Mutations in a nanobody designed against a DUF5082 family protein

The nanobody covered a helical surface of its target, a DUF5082 family protein from Bacillaceae, where aromatic and aliphatic side chains lay alongside glutamates and small polar residues. All structures and all effects on binding described here came from computation rather than experiment.

Target sequence: MRPLSYYLSFLQSALAEKKEQLKRLKSCEAELDGLQNELNQNQKLAKDPELTSKTWKGTLSNQFEEVREALSFSYKHISHNQLNSVLTSIENKIEEIKAEIQSLESNIAAETARIEREKREEREERAE

Starting nanobody sequence: QVQLVESGGGLVQAGGSLRLSCTASGYTSGILFMAWYRQAPGKERELVAAITTGGSTFYADSVKGRFTISRDNTKNTVSLQMDSLKPEDTAVYYCNAAQADLSRGRLEDFWGQGTQVTVSS

Modelled complex:
């Protein structure tokens, strides 16, 4: 009986660890979503139409447009390819942890029921 | 399928020490915890020590202060350092690993073949 109650306490500790991991991954996902939004905003600023050829004289305006296009491409690559890949990996890990939590909860419920059944059987034996 | 390979058992004098080792293989990333159980003849298999991936540990009262479980997360190896051994520690020791079974929504346990520990008085 009592060595098996150590098992229940251990399962509950493992569940608490997984719930904390889930919280941290969700927080990390939110931070990366925020970073992606910030990069998209900076890309929009780099394409600000106020920096048109009327604002810049001749050759400088052409060179500025080339830099703006290169910067916009770099932001798009970073925000679409690299961050999306990382976010996808985090989302996959979150789903894995949710499934592990469900499995732990199922085993905790089964162990709790087993312990309660054994306590009931002990009371019945003493009453007889 | 997860396979567990145990080593380190043997015969030792009372008061002596042994270190058991177990390495898990055949998995991708789903081992939630590893544990050592033991079974003496005529007795039920009992939990001795367990450790999670986060490092939380549990010990049976009969071994607290004498046994130490540790895990190498990079190799998925669990070890049990057994000090101040007593004749009552004589048993077959089994490595256990638990993995989430996504199709059944519960944990699946995997077991090693067992290693004999004998403590002579």
């Amino acid at each position: 009986m009592r060595p098996l109650s150590y098992y229940l306490s251990f399962l509950q500790s493992a569940l608490a660890e997984k719930k904390e991991q889930l919280k941290r991954l969700k927080s990390c996902e939110a931070e990366l979503d925020g970073l992606q939004n910030e990069l998209n905003q900076n890309q929009k600023l780099a394409k600000d139409p106020e920096l048109t050829s009327k604002t810049w004289k001749g050759t400088l305006s052409n060179q500025f447009e080339e830099v703006r296009e290169a910067l916009s491409f770099s932001y798009k690559h970073i925000s679409h390819n690299q961050l999306n890949s990382v976010l996808t990996s985090i989302e996959n890990k979150i789903e894995e942890i949710k499934a592990e939590i469900q499995s732990l909860e199922s085993n905790i419920a089964a162990e709790t029921a087993r312990i309660e059944r054994e306590k009931r059987e002990e009371r019945e034996e003493r009453a007889e | 399928q997860v396979q567990l390979v145990e080593s380190g058992g043997g015969l030792v004098q009372a008061g002596g020490s042994l270190r058991l080792s177990c390495t898990a293989s055949g998995y991708t990333s789903g081992i939630l915890f590893m544990a050592w159980y033991r079974q003496a003849p005529g007795k039920e298999r009992e939990l001795v020590a367990a450790i999670t991936t986060g490092g939380s540990t549990f010990y049976a009262d009969s071994v607290k202060g004498r046994f130490t479980i540790s895990r190498d997360n990079t190799k998925n190896t669990v070890s049990l350092q057994m000090d101040s051994l007593k004749p009552e520690d004589t048993a077959v020791y089994y490595c256990n690993a638990a993995q989430a079974d996504l199709s059944r929504g519960r944990l699946e346990d995997f077991w090693g073949q067992g290693t004999q520990v004998t403590v002579s008085s």

Residues were numbered sequentially along each chain, not by an antibody scheme. In the starting model, CDR2 lay against target Phe10, Ala14 and Glu17, CDR3 followed the helix from Ala99 to Asn107, and CDR1 touched both stretches. Each mutant was built on the running best, initially the starting design, and compared with it.

(1) F33I replaced a CDR1 phenylalanine that rested against target Phe10 and Leu11. The mutation was predicted to improve binding and was carried forward. Ile33 touched only Phe10, and framework Asp61 lost its hydrogen bond to target Tyr6. These losses did not explain the gain, although a smaller, branched hydrophobic side chain may have fitted more easily beside Phe10.

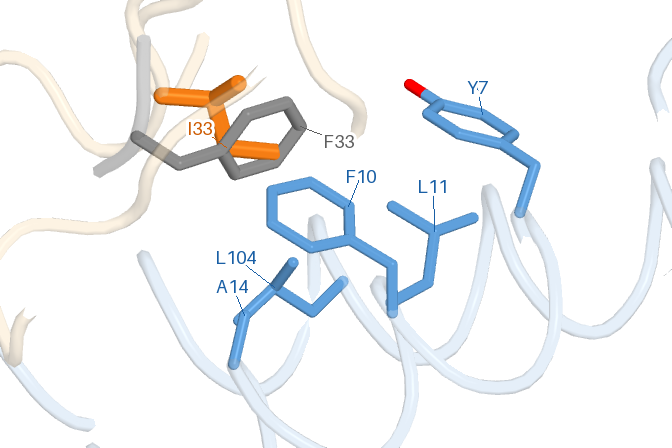
F33I near target Phe10 and Leu11, with the old side chain in gray, the new one in orange and target residues in blue. Each close-up shows one of several predicted models, with close polar atoms joined by dashes; some don't hold up in repeat predictions, and the text doesn't count them.

(2) G54L altered a CDR2 glycine whose backbone hydrogen-bonded to target Glu17, and R106S a CDR3 arginine whose backbone bonded to target Ser103. Predicted affinity decreased sharply, and the mutant was discarded. It could not be placed reliably on the target, so its contacts were unknown. Leucine may have distorted a turn suited to glycine, but the loss of the arginine could also have been responsible.

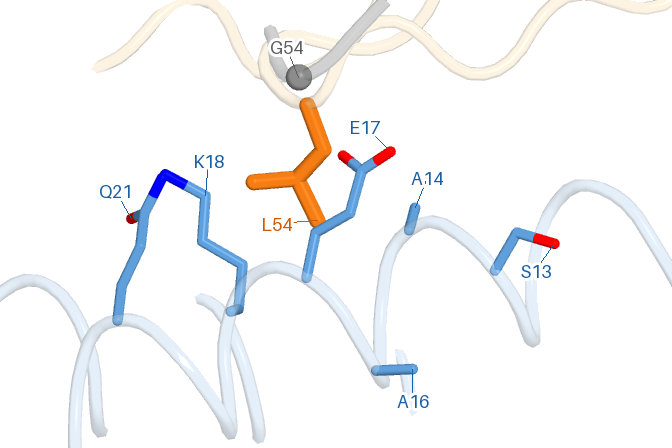
G54L laid onto the earlier design's pose, near target Ala14, Glu17 and Lys18.

(3) G30S added a side chain where the CDR1 backbone bonded to target Glu96. T52S trimmed a CDR2 threonine that touched target Phe10 and Ala14 and hydrogen-bonded to Glu17. This mutant was predicted to bind more tightly and became the running best. Ser30 hydrogen-bonded to target Glu100, while Ser52 preserved the threonine's contacts. Binder Ser56 gained contact with Phe10 and a backbone bond to Glu17, although binder Leu32, Ala100 and Leu107 lost some interactions. Removing a methyl group while keeping the hydroxyl may have let CDR2 settle closer, but neither mutation was tested alone.

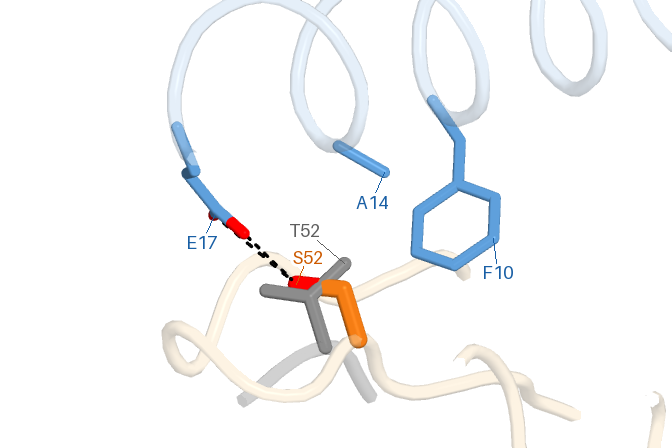
T52S beside target Phe10, Ala14 and Glu17.

(4) S30N, D101S and G105P were introduced together. Binder Ser30 had bonded to target Glu100; in CDR3, Asp101 had grazed target Ser103, and Gly105 had grazed Gln102, Ser103 and Ser106. The combination was predicted to boost binding, and all three mutations were retained. Asn30 hydrogen-bonded to target Glu96 and Glu100, while Ser101 remained peripheral. The Pro105 backbone bonded to Ser106, and binder Arg106 exchanged its backbone bond to Ser103 for packing against target Ser106 and Ala110. Proline may have stiffened the loop, and removing aspartate may have eased repulsion from an acidic surface, but the contributions were not separated.

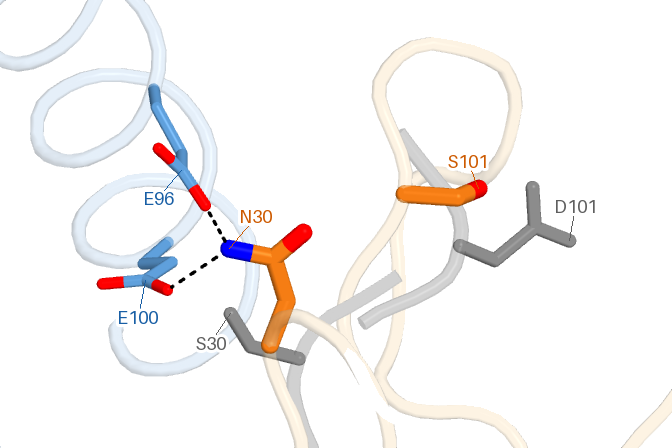
S30N and D101S, shown with target Glu96 and Glu100.

(5) T57E put a negative charge on a CDR2 residue that only brushed target Phe10. It was predicted to be harmless but offered no gain and was not kept. Glu57 was just as marginal to the interface, which probably explained the tolerance.

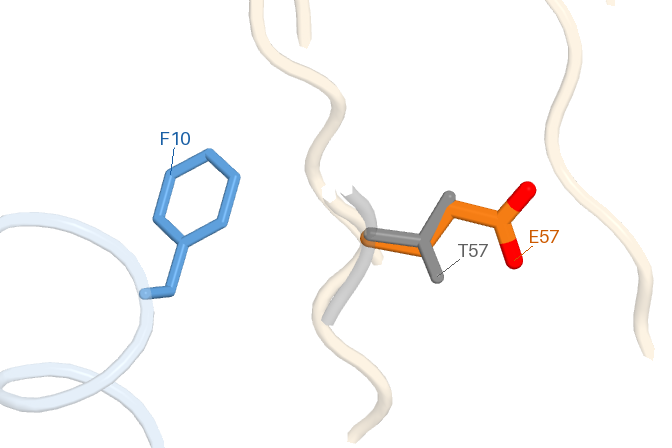
T57E near target Phe10.

(6) I33Y placed a phenolic ring where the binder's isoleucine contacted target Phe10. It was predicted to impair binding severely, so Ile33 stayed. Tyr33 touched target Tyr7, Phe10 and Leu11 and hydrogen-bonded to Tyr7, yet binder Ser56 lost contact with Phe10, as did binder Arg106 with target Ala110. Since phenylalanine had also fared worse than isoleucine, an aromatic ring here probably made its local contacts at the expense of the overall fit.

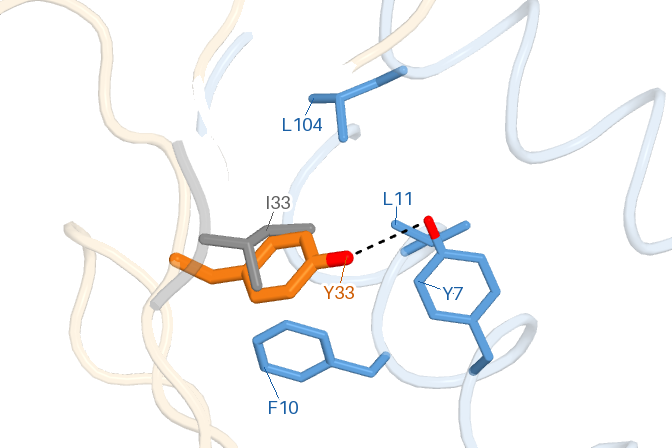
I33Y among target Tyr7, Phe10, Leu11 and Leu104.

(7) L107W enlarged a CDR3 leucine that lay against target Ser103 and Asn107, with a backbone bond to the latter. Predicted affinity was essentially unchanged, and leucine was retained. Trp107 contacted target Leu11 and Asn107, its backbone bond moved to Ser103, and binder Thr53 gained a hydrogen bond to target Lys18. The site apparently had room for a larger hydrophobic group, with new contacts roughly offsetting old ones.

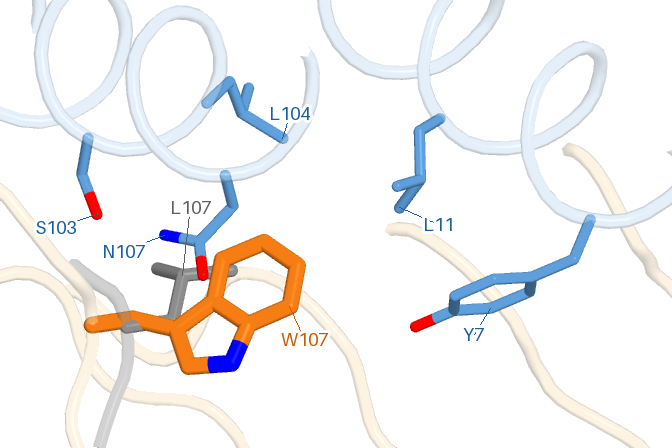
L107W with target Leu11, Ser103 and Asn107.

(8) N30A removed the binder amide bonded to target Glu96 and Glu100, S52R replaced the serine lying against target Phe10, Ala14 and Glu17, and T57I changed a residue at the fringe of Phe10. Together they were predicted to be very harmful and were dropped. No dependable binding pose emerged. Crowding a long arginine into the serine's small space was a plausible cause, despite the opposite charge of Glu17, but this mutation was not isolated.

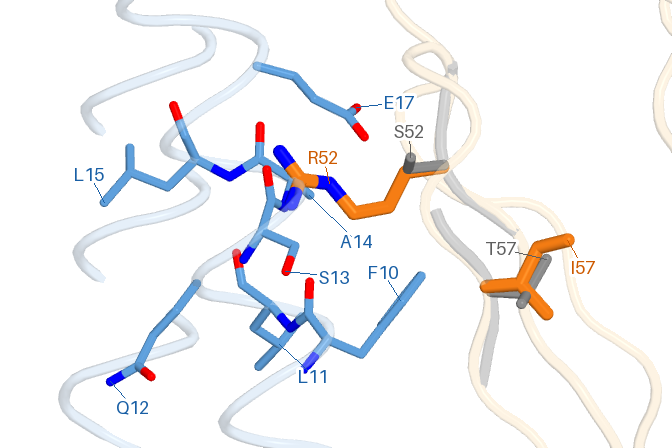
S52R and T57I laid onto the earlier design's pose, near target Phe10, Ala14 and Glu17.

(9) N30D made the binder's partner for target Glu96 and Glu100 acidic, while A100L enlarged a CDR3 alanine that also touched Glu100. The mutant was predicted to bind much more weakly and was set aside. The nanobody shifted, with Asp30 forming a salt bridge to target Lys18 but lying close to the negative charge of Glu100. Binder Leu100 contacted target Glu100, Ser103 and Leu104, while binder Leu32 lost Glu100 and binder Ser52 lost target Ala14. Charge repulsion, added bulk or both may have displaced the loops.

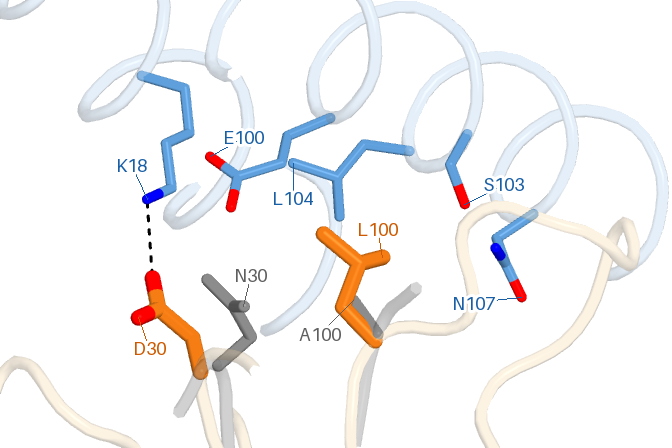
A100L and N30D near target Lys18, Glu100, Ser103 and Leu104, with the old binder laid onto the new pose.

(10) L102Q substituted a polar side chain for the CDR3 leucine resting on target Ala99. Predicted affinity hardly moved, and the running best stood. Gln102 made no persistent contact with the target, suggesting that the leucine's packing had contributed little.

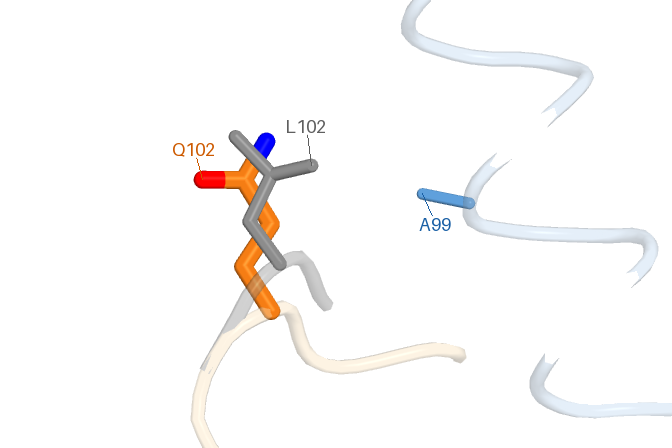
L102Q near target Ala99.

(11) N30Y replaced the asparagine bonded to target Glu96 and Glu100. In CDR2, G55H changed a glycine that skimmed target Glu17, and S56M a serine that touched Phe10 and held Glu17 through side chain and backbone. The set was predicted to diminish binding greatly and was rejected. Tyr30 lay against its glutamates without hydrogen bonding, His55 found no stable partner, and Met56 kept only Phe10. Binder Ser52 also lost target Ala14. Leaving carboxylates without their hydrogen-bond donors was a likely cost, though no single mutation could be blamed.

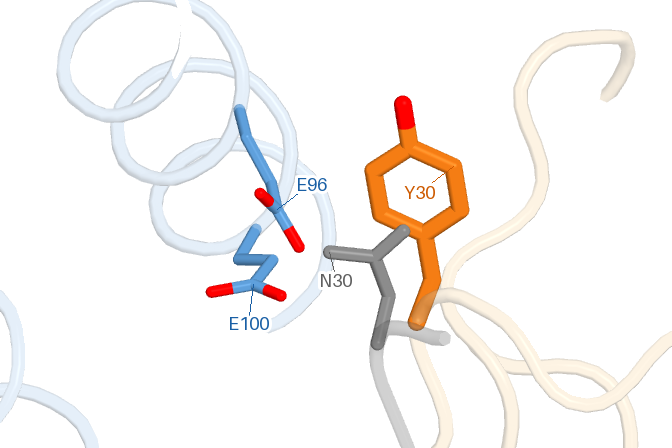
N30Y beside target Glu96 and Glu100.

(12) N30Q lengthened the amide contacting target Glu96 and Glu100, T53R replaced a threonine lightly touching target Glu17 and Lys18, and G54N replaced the glycine whose backbone bonded to Glu17. Predicted affinity decreased, and none was kept. Gln30 still bonded to Glu100 and to the Glu96 backbone, but Arg53 brought positive charge close to Lys18. Asn54 merely rested against Glu17, which also lost its bonds to binder Ser52 and the Ser56 backbone. Repulsion and a weakened CDR2 hydrogen-bond network were the likely reasons.

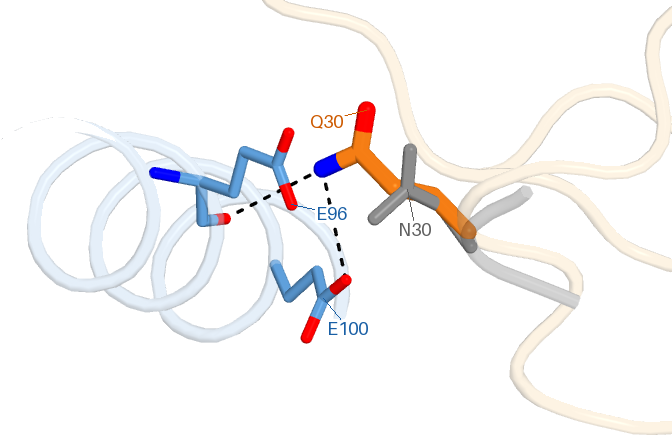
N30Q with target Glu96 and Glu100.

(13) N30G removed the side chain that bonded to target Glu96 and Glu100, restoring the original glycine. The mutation was predicted to be harmless, with no advantage, so Asn30 remained. Gly30 bonded to Glu96 through its backbone and binder Ser29 gained packing there, while binder Ser56 lost its backbone bond to target Glu17. The amide thus appeared dispensable, suggesting that the gains in mutants 3 and 4 owed much to their other mutations.

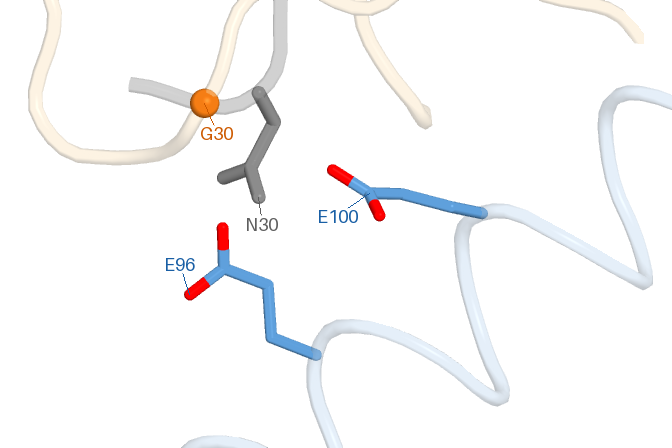
N30G near target Glu96 and Glu100.

(14) L32H changed a CDR1 leucine seated against target Glu100 and Leu104, and I51M a CDR2 isoleucine in glancing contact with target Phe10. The pair was predicted to impair binding strongly and was not adopted. His32 kept the leucine's partners and added target Lys18, Met51 stayed marginal, and binder Asn30 lost its bond to Glu100. These modest changes did not account for so large an effect. A polar ring may have suited Leu104 poorly, or methionine may have disturbed the packing beneath CDR2.

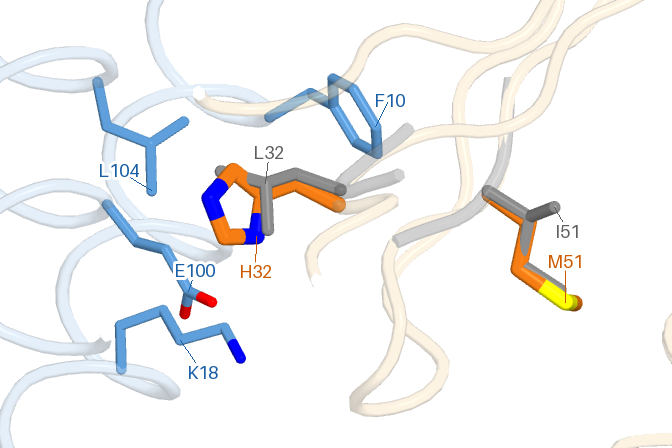
L32H and I51M with target Phe10, Lys18, Glu100 and Leu104.

(15) N30F put a nonpolar ring in place of the amide bonded to target Glu96 and Glu100, and L107K put a charge in place of the leucine against target Ser103 and Asn107. The mutant was predicted to bind far more weakly and was discarded. Phe30 kept only Glu96, through packing and a backbone bond, while Lys107 touched Asn107 without bonding to it. Binder Pro105 lost its bond to target Ser106, and binder Arg106 lost contact with Ser106 and Ala110. Loosening of CDR3 probably contributed, although the phenylalanine may have shared the responsibility.

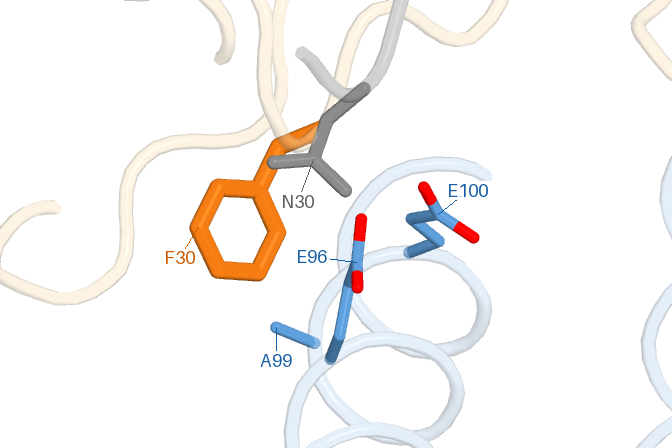
N30F beside target Glu96, Ala99 and Glu100.

The best design overall was mutant 4, which differed from the start by G30N, F33I, T52S, D101S and G105P. It was predicted to bind far more tightly than the starting nanobody, and its interface was modelled with confidence.

Final nanobody sequence: QVQLVESGGGLVQAGGSLRLSCTASGYTSNILIMAWYRQAPGKERELVAAISTGGSTFYADSVKGRFTISRDNTKNTVSLQMDSLKPEDTAVYYCNAAQASLSRPRLEDFWGQGTQVTVSS

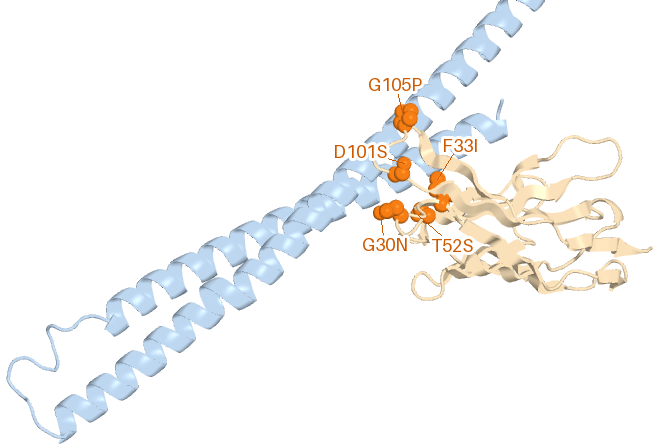
The final complex, with the target in pale blue, the nanobody in pale orange and side chains that differ from the start as orange spheres.

Overall, the predictions favored a binder that surrounded target Phe10 without crowding it and offered hydrogen bonds to Glu17. Binder Ile33, Ala50 and Phe58 covered Phe10, with isoleucine preferred to either aromatic residue tried at position 33. Small CDR2 residues, Ser52, Gly54 and Ser56, held Glu17. Along the other helical stretch, the favored design placed Leu32 and a small Ala100 against target Glu100, and Pro105, Arg106 and a hydrophobic residue 107, leucine or tryptophan, along target Ser103 to Ala110. Binder position 30 accepted asparagine or glycine, and positions 57 and 102 tolerated polar replacements.

The predictions argued most directly against tyrosine at binder position 33. Less certainly, because the mutations came in combinations, they disfavored larger side chains at 52, 54 to 56 and 100, aromatic rings at 30, histidine at 32, lysine at 107, and like charges beside target Glu100 or Lys18.